Reading an antibody interface with the BolA-like protein IbaG

The target is the acid stress-induced BolA-like protein IbaG/YrbA from Gammaproteobacteria: MSADEVKALLEQALPDTTFEVEGGGAKFSVRAIGDIFAGKRPVQRQQTIYGVLNDKIASGEIHAVTMALFTPDEWSAQEN

The starting binder is an antibody Fv: VH: EVQLVQSGAEVKKPGASVKVSCKASGYISTNDYIYWVRQAPGQGLEWIGEIEPYKGKTNFNEKFKSRATLTVDTSTSTAYLELSSLRSEDTAVYYCARESYLVYWGQGTLVTVSS VL: DIQMTQSPSSLSASVGDRVTITCKASQNINKLLAWFQQKPGKAPKGLIYSATILLSGVPSRFSGSGSGTDFTLTISSLQPEDFATYYCQQFLSLPLTFGQGTKVEIK

A model of the two together, with the target as the first chain:
């Protein structure tokens, strides 16, 4: 799969969340910014993303996904 | 490589407190929880608690909740565990860890509590 | 609390052997499980997350499988540097809990 295809799947499922996706083949890096993560611990946030990509992970089209998952407030407070 | 460097070994008497530091090699991201785990000699691993660095929100193992304090100083990229009212059974190596599946670990800090 | 039970508690194997370690959760944890390696006097090191996904830099001889309550860590061809204690950990609910560990000794 391509990064654009992964991003499209995520945007389609979670339209109020901002995504940046890098990578290709079967390994991807996802950064997401959205209110859907509020109140969720890190692994719970990851499960939200895995829930969207479940079929592709099961098929082996996606093998590894590195994630950085923020609320909008967390993102705006982020230091470089 | 991400590194977590912890403060040195401590020897304490029962009833005292200890404060263990954990410095990250880079800055601590606002979404990047810091986890604390301990290991008594010859024993397994025990989760103490965790802290979210953005607002300092914490979750604790109930066993430690009344005696443990977790803080993060984002300006120095340093997390702290303070454990009060120490007992001999608190003798352990204390680890900090980072990432949602505890991917990166500090080298550990031995805290010995003895009369 | 979710109890994690590892089997065996210890094993001895030769270099080149296939080693299998199991971890059972007291309730369904989906794939919310990680495996760690700990060598004597060292901090734990992550091997596998989400039950099956190898961490970067981990040798391909390590693999994870399972979902629900039954999980397996496999070392396809044991190497001398794999002498260590291995732990599983669940991430479904607080408190986070570890298995009691499996010590792998090389003959």
């Amino acid at each position: 799969m391509s990064a654009d295809e992964v991003k499209a799947l995520l945007e389609q499922a979670l339209p109020d969340t901002t995504f940046e996706v890098e990578g290709g083949g079967a390994k991807f890096s996802v950064r997401a910014i959205g209110d859907i993560f509020a109140g969720k611990r890190p692994v719970q946030r990851q499960q939200t993303i895995y829930g969207v990509l479940n079929d592709k992970i099961a098929s082996g089209e996606i093998h590894a996904v590195t994630m950085a998952l923020f609320t909008p407030d967390e993102w705006s407070a982020q230091e470089n | 490589e991400v590194q977590l460097v912890q403060s040195g070994a401590e020897v304490k008497k029962p009833g005292a407190s200890v404060k263990v530091s954990c410095k990250a090699s880079g800055y601590i991201s606002t979404n990047d929880y810091i986890y604390w785990v301990r290991q008594a000699p010859g024993q397994g691993l025990e989760w103490i608690g965790e802290i979210e660095p953005y607002k300092g929100k914490t979750n604790f193992n109930e066993k430690f909740k009344s005696r443990a304090t977790l803080t993060v100083d984002t300006s120095t990229s340093t997390a702290y565990l303070e454990l009060s009212s120490l007992r001999s059974e608190d003798t352990a190596v204390y680890y900090c860890a980072r990432e949602s599946y505890l991917v990166y670990w500090g080298q550990g800090t031995l805290v010995t509590v003895s009369s | 609390d979710i109890q994690m039970t590892q089997s065996p508690s210890s094993l001895s194997a030769s270099v080149g052997d296939r080693v299998t370690i199991t971890c059972k959760a007291s309730q369904n944890i989906n794939k919310l499980l990680a495996w760690f390696q700990q060598k004597p006097g060292k901090a734990p090191k992550g091997l596998i997350y989400s039950a099956t996904i190898l961490l970067s830099g981990v040798p391909s001889r390590f693999s994870g499988s399972g979902s629900g309550t039954d999980f397996t860590l496999t070392i396809s061809s044991l190497q001398p540097e794999d002498f260590a204690t291995y732990y599983c950990q669940q991430f479904l609910s607080l408190p986070l809990t570890f298995g009691q560990g499996t010590k792998v000794e090389i003959k």

Residues are numbered sequentially along each chain. On the target, the site includes R41 and the helix carrying P42, V43, Q46, Q47 and Y50, a strand running from A64 to F70, and a helix bearing D73, E74, A77 and Q78. All structures and binding effects here are computed, not measured. Each candidate is compared with the parent sequence, meaning the best design so far.

The first candidate pairs VH Y27R with VH Y33I, and predicted affinity holds steady. Both sit in CDR-H1. Y27 rests against target Q78, whereas arginine finds no stable partner; isoleucine keeps the contact that Y33 makes with target P42. Elsewhere, VH K55 gains a salt bridge to target E74 while VH S29 and T30 lose hydrogen bonds, so gains and losses may cancel. Neither swap is kept.

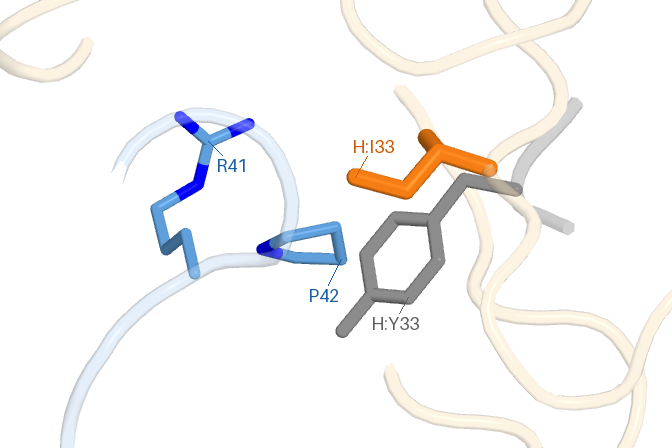
VH Y33I near target R41 and P42, with the old binder overlaid on the new pose, the old side chain gray, the new one orange and the target blue. These views use one predicted model apiece and draw its polar contacts as dashes; the text counts only contacts that most of the models share.

With VL L32Y and VL S50D, predicted affinity decreases sharply. In the parent, L32 of CDR-L1 lies against target V43 and Q47, and S50 of CDR-L2 grazes target Y50. The variant cannot be placed with confidence. Added bulk or a poorly solvated charge could be responsible, but the pair does not tell us which.

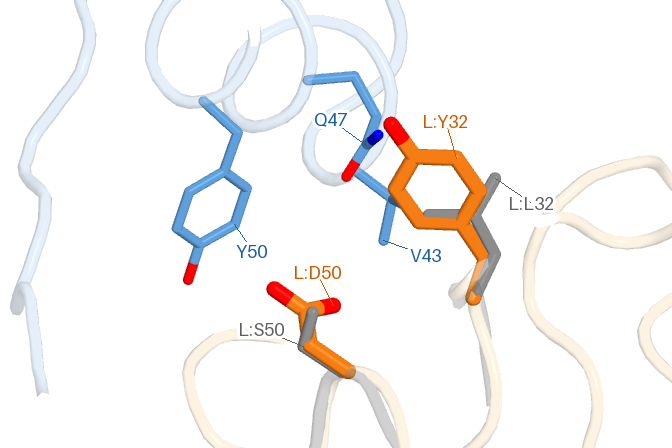
VL L32Y and S50D, overlaid on the parent pose, with target V43, Q47 and Y50.

VL F91L comes out behind in the prediction. The CDR-L3 phenylalanine contacts target V43, and with leucine no reliable pose emerges. Leucine is still hydrophobic, so the shape of the ring probably matters.

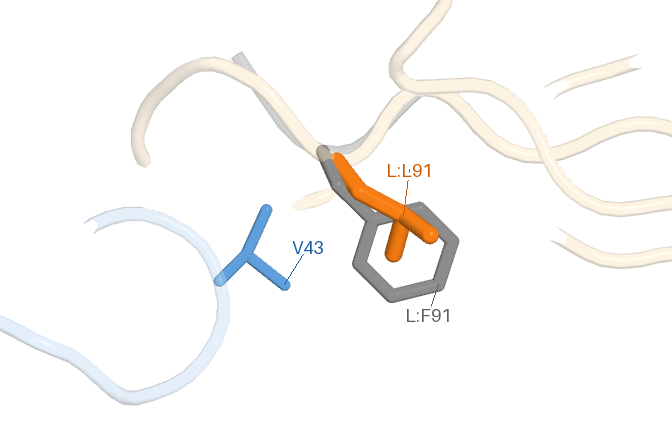
VL F91L, overlaid on the parent pose, with target V43.

Predicted affinity decreases with VH T30A. This CDR-H1 threonine hydrogen-bonds to target Q78 and the backbone of target E74, and nestles against E74 and A77. Alanine, lacking the hydroxyl and branch, only brushes E74 and Q78. VH Y54 also loses contact with target D73 and E74, suggesting that threonine helps seat both loops on this helix.

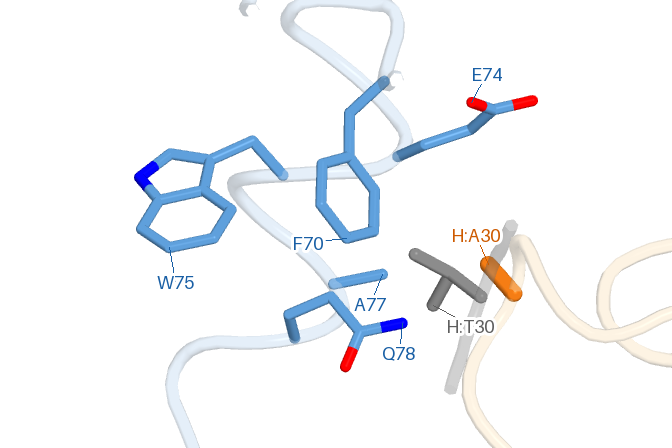
VH T30A with target E74, A77 and Q78.

VH Y35A falls far behind in the prediction. The tyrosine, at the end of CDR-H1, makes only glancing contact with target R41 and P42, yet the alanine variant has no dependable pose. Those contacts hardly explain so large a loss; the ring may support the surrounding loops.

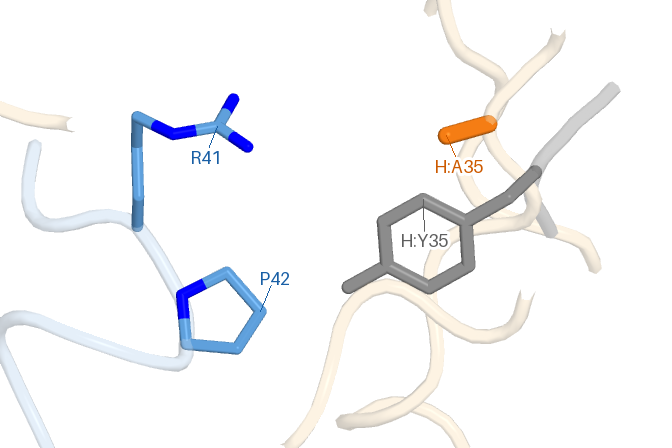
VH Y35A with target R41 and P42.

VH Y54W leaves predicted affinity essentially unchanged. Either ring at this CDR-H2 position lies against target D73, E74 and A77. The larger indole reaches no new partner, and the parent keeps tyrosine.

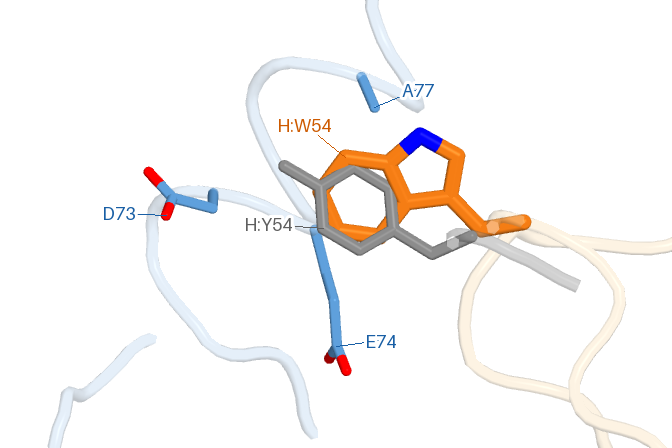
VH Y54W with target D73, E74 and A77.

The prediction is also level for VH N59K. The CDR-H2 asparagine just reaches target R41, and lysine makes no lasting target contact. A flexible side chain at the rim can presumably keep its charge away from the arginine. The swap is dropped.

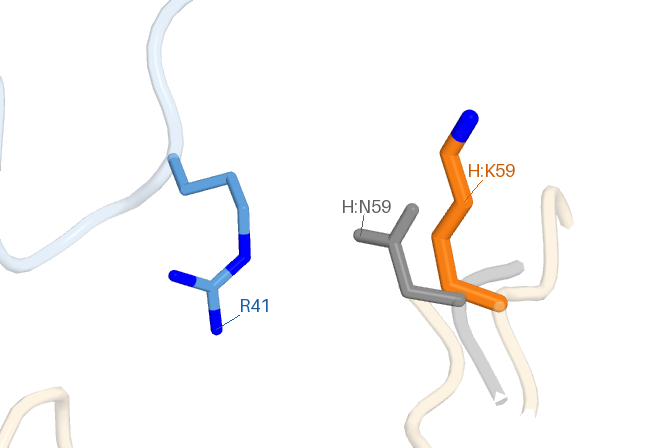
VH N59K with target R41.

For VL F91W, predicted affinity decreases steeply. Phenylalanine's contact with target V43 gives way to a complex that cannot be confidently modelled. Since smaller leucine and larger tryptophan both lose, this position seems to need a close steric fit.

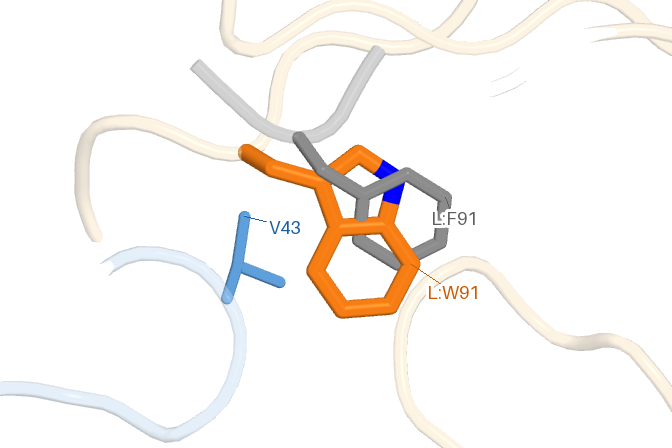
VL F91W with target V43.

VH T30Y together with VH Y33S comes out behind in the prediction, without a trustworthy pose. A large ring replaces the compact threonine bonded to target E74 and Q78, while a small polar group replaces the ring on target P42. Either change could account for the loss.

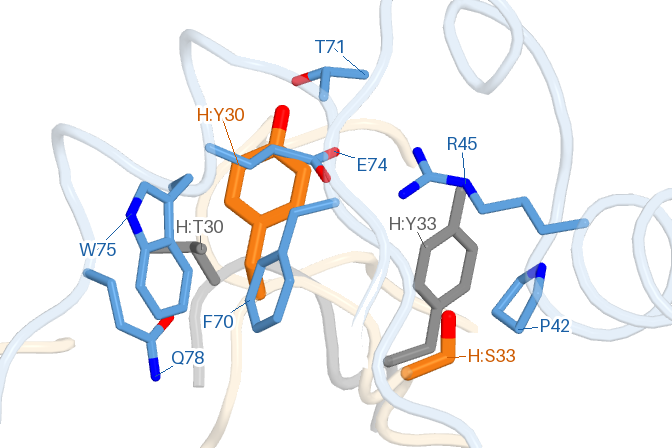
VH T30Y and Y33S, overlaid on the parent pose, with target P42, E74 and Q78.

VH Y33P decreases predicted affinity, and its placement on the target is uncertain. Proline removes the ring that covers target P42. It also restricts the backbone and removes an amide hydrogen, which may distort CDR-H1.

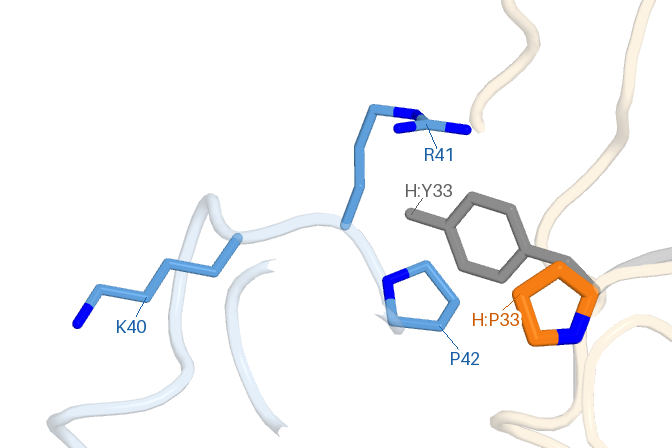
VH Y33P, overlaid on the parent pose, with target K40, R41 and P42.

With VH S29K, predicted affinity stays about where it was. The CDR-H1 serine hydrogen-bonds to target Q78, while lysine simply leans against it. That bond appears replaceable, but the swap brings no advantage and is not retained.

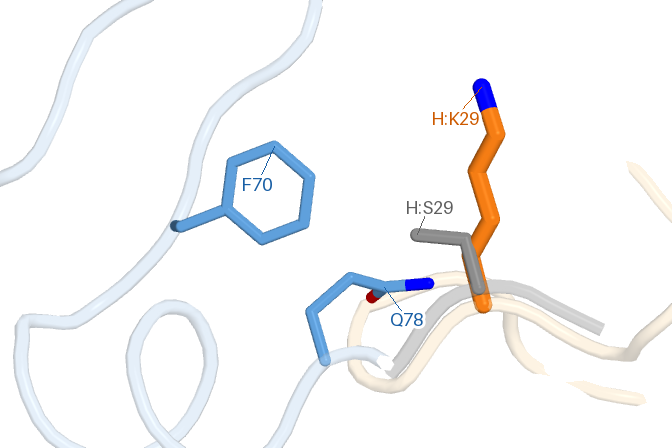
VH S29K with target F70 and Q78.

VH Y33A brings a large decrease in predicted affinity, and no convincing pose is found. A methyl group probably cannot cover target P42 as tyrosine does. The proline and serine variants fit the same need for bulk, though serine came with a second swap.

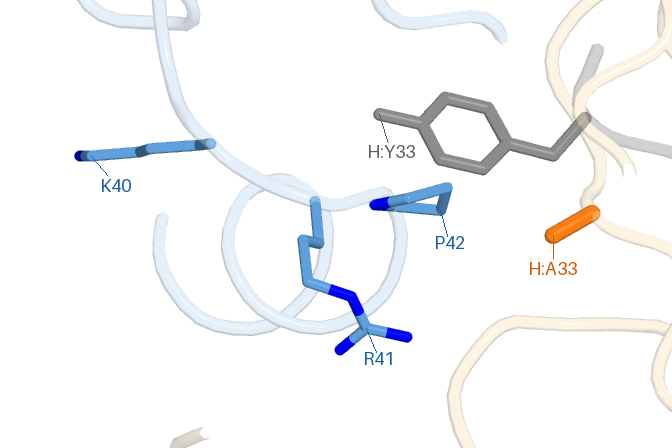
VH Y33A with target K40, R41 and P42.

VH S29R with VH S100A comes out ahead in the prediction. Arginine trades serine's hydrogen bond to target Q78 for packing against both Q78 and F70. In CDR-H3, alanine gives up a hydrogen bond to target Q46, keeps the contact with target P42 and adds V43. A methyl group plausibly suits this nonpolar patch, and arginine's long side chain can lie along an aromatic ring. Neither swap is tested alone, so the credit cannot be divided. Both enter the parent sequence.

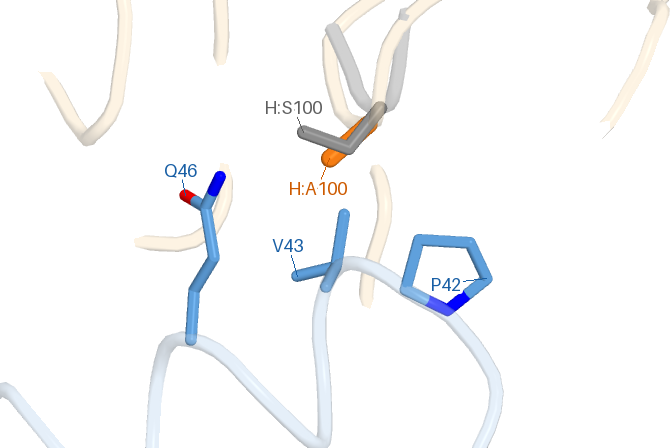
VH S100A with target P42, V43 and Q46.

On this new parent, VH N31E increases predicted affinity. The CDR-H1 asparagine hydrogen-bonds to the backbone of target L69 and touches L69 and F70. Glutamate loses the bond but lies along target A68, L69 and F70. No salt bridge appears, so its longer reach along the strand is a likelier explanation than its charge. E31 is carried forward.

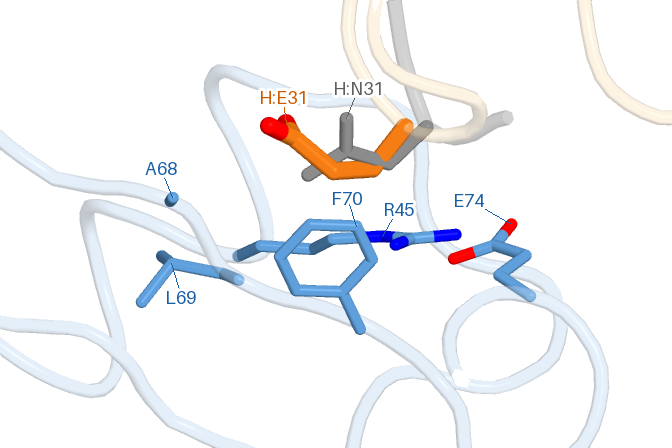
VH N31E with target A68, L69 and F70.

VH Y33I, now on its own, comes out behind in the prediction. Isoleucine still touches target P42, and the only contact lost is a like-charge approach between VH E52 and target E74, so the contacts do not explain the decline. A flat ring may cover proline better. The earlier neutral result involved VH Y27R and a different parent, a reminder that context matters.

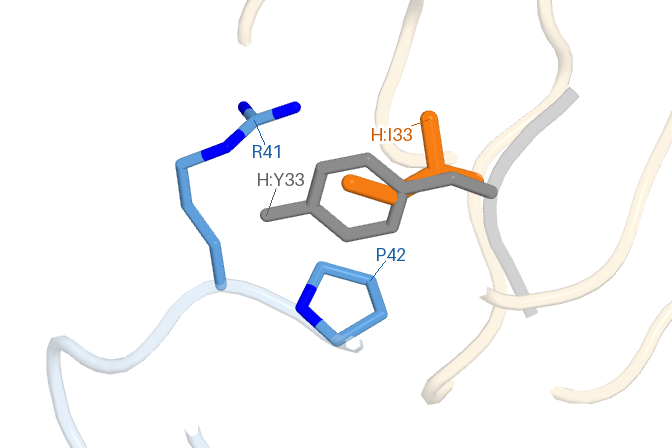
VH Y33I with target R41 and P42.

Combining VH Y54K and VH Y101Q decreases predicted affinity greatly and leaves the pose unresolved. The parent's Y54 covers target D73, E74 and A77, and Y101 of CDR-H3 meets target V43. Lysine might seem a good match for the acidic residues, but two aromatic surfaces disappear at once, and their effects cannot be separated.

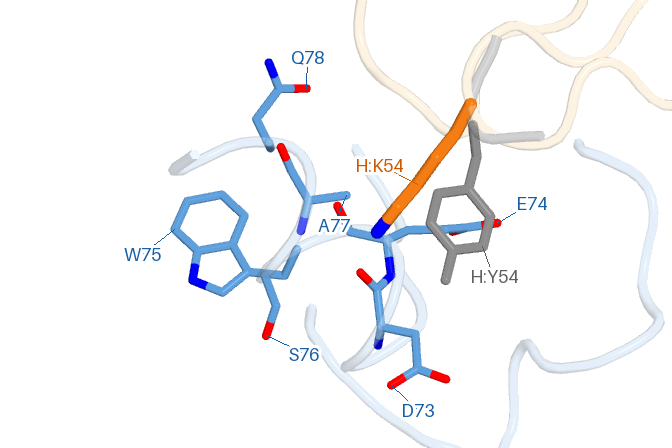
VH Y54K, overlaid on the parent pose, with target D73, E74 and A77.

VH Y101L ends up far behind in the prediction. Tyrosine contacts target V43, while leucine holds no steady contact with the target. VH A100 loses target P42 and V43, and VH E31 loses target A68. A new salt bridge from VH E99 to target R41 does not make up for this. The ring probably helps position CDR-H3 on the helix.

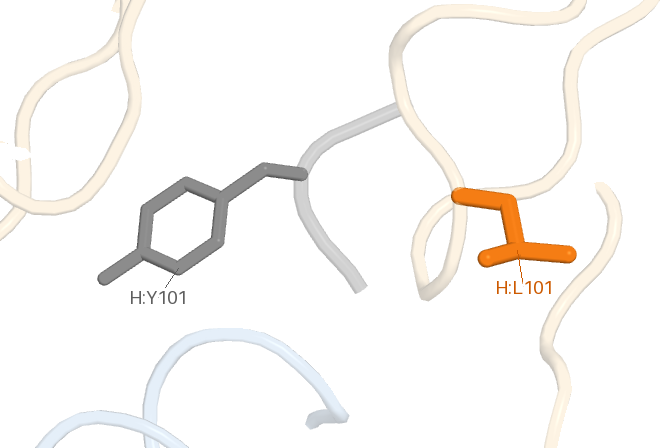
VH Y101L, with the old binder overlaid on the new pose and no target residue near enough to draw.

The best design overall carries VH S29R, N31E and S100A, with VL unchanged. It comes out far ahead of the start in the prediction, although its modelled interface is only moderately confident.

Its sequence is: VH: EVQLVQSGAEVKKPGASVKVSCKASGYIRTEDYIYWVRQAPGQGLEWIGEIEPYKGKTNFNEKFKSRATLTVDTSTSTAYLELSSLRSEDTAVYYCAREAYLVYWGQGTLVTVSS VL: DIQMTQSPSSLSASVGDRVTITCKASQNINKLLAWFQQKPGKAPKGLIYSATILLSGVPSRFSGSGSGTDFTLTISSLQPEDFATYYCQQFLSLPLTFGQGTKVEIK

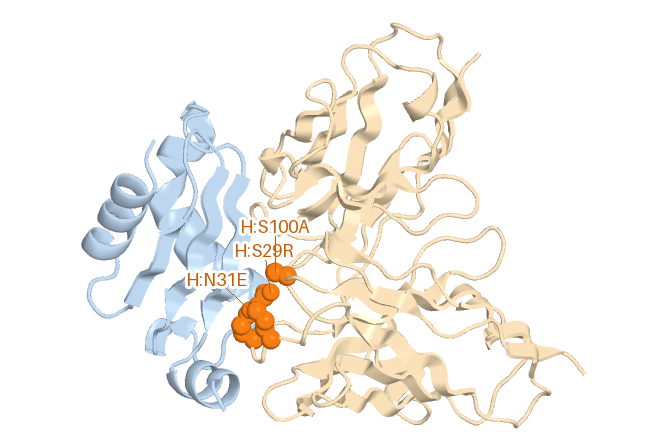
The final complex, with the target pale blue, the binder pale orange and the changed side chains as orange spheres.

Around target P42 and V43, the predictions favor closely fitted aromatic rings: tyrosine at VH 33 and 101, and phenylalanine at VL 91, with VH Y35 nearby. On the target's last helix they favor threonine at VH 30 for its hydrogen bonds, and accept tyrosine or tryptophan at VH 54. Along target A68 to F70 they favor the reach of VH E31 and, as a pair, VH R29 on that strand with the small, nonpolar VH A100 on P42 and V43. The salt bridge from VH E50 to target R41 persists in the final model but is never tested.

The predictions argue against shrinking the tyrosines at VH 33, 35 and 101, resizing VL F91 in either direction, stripping the hydroxyl and branch from VH T30, or combining VL L32Y with S50D. Adding lysine at VH 29 or 59 offers no predicted gain.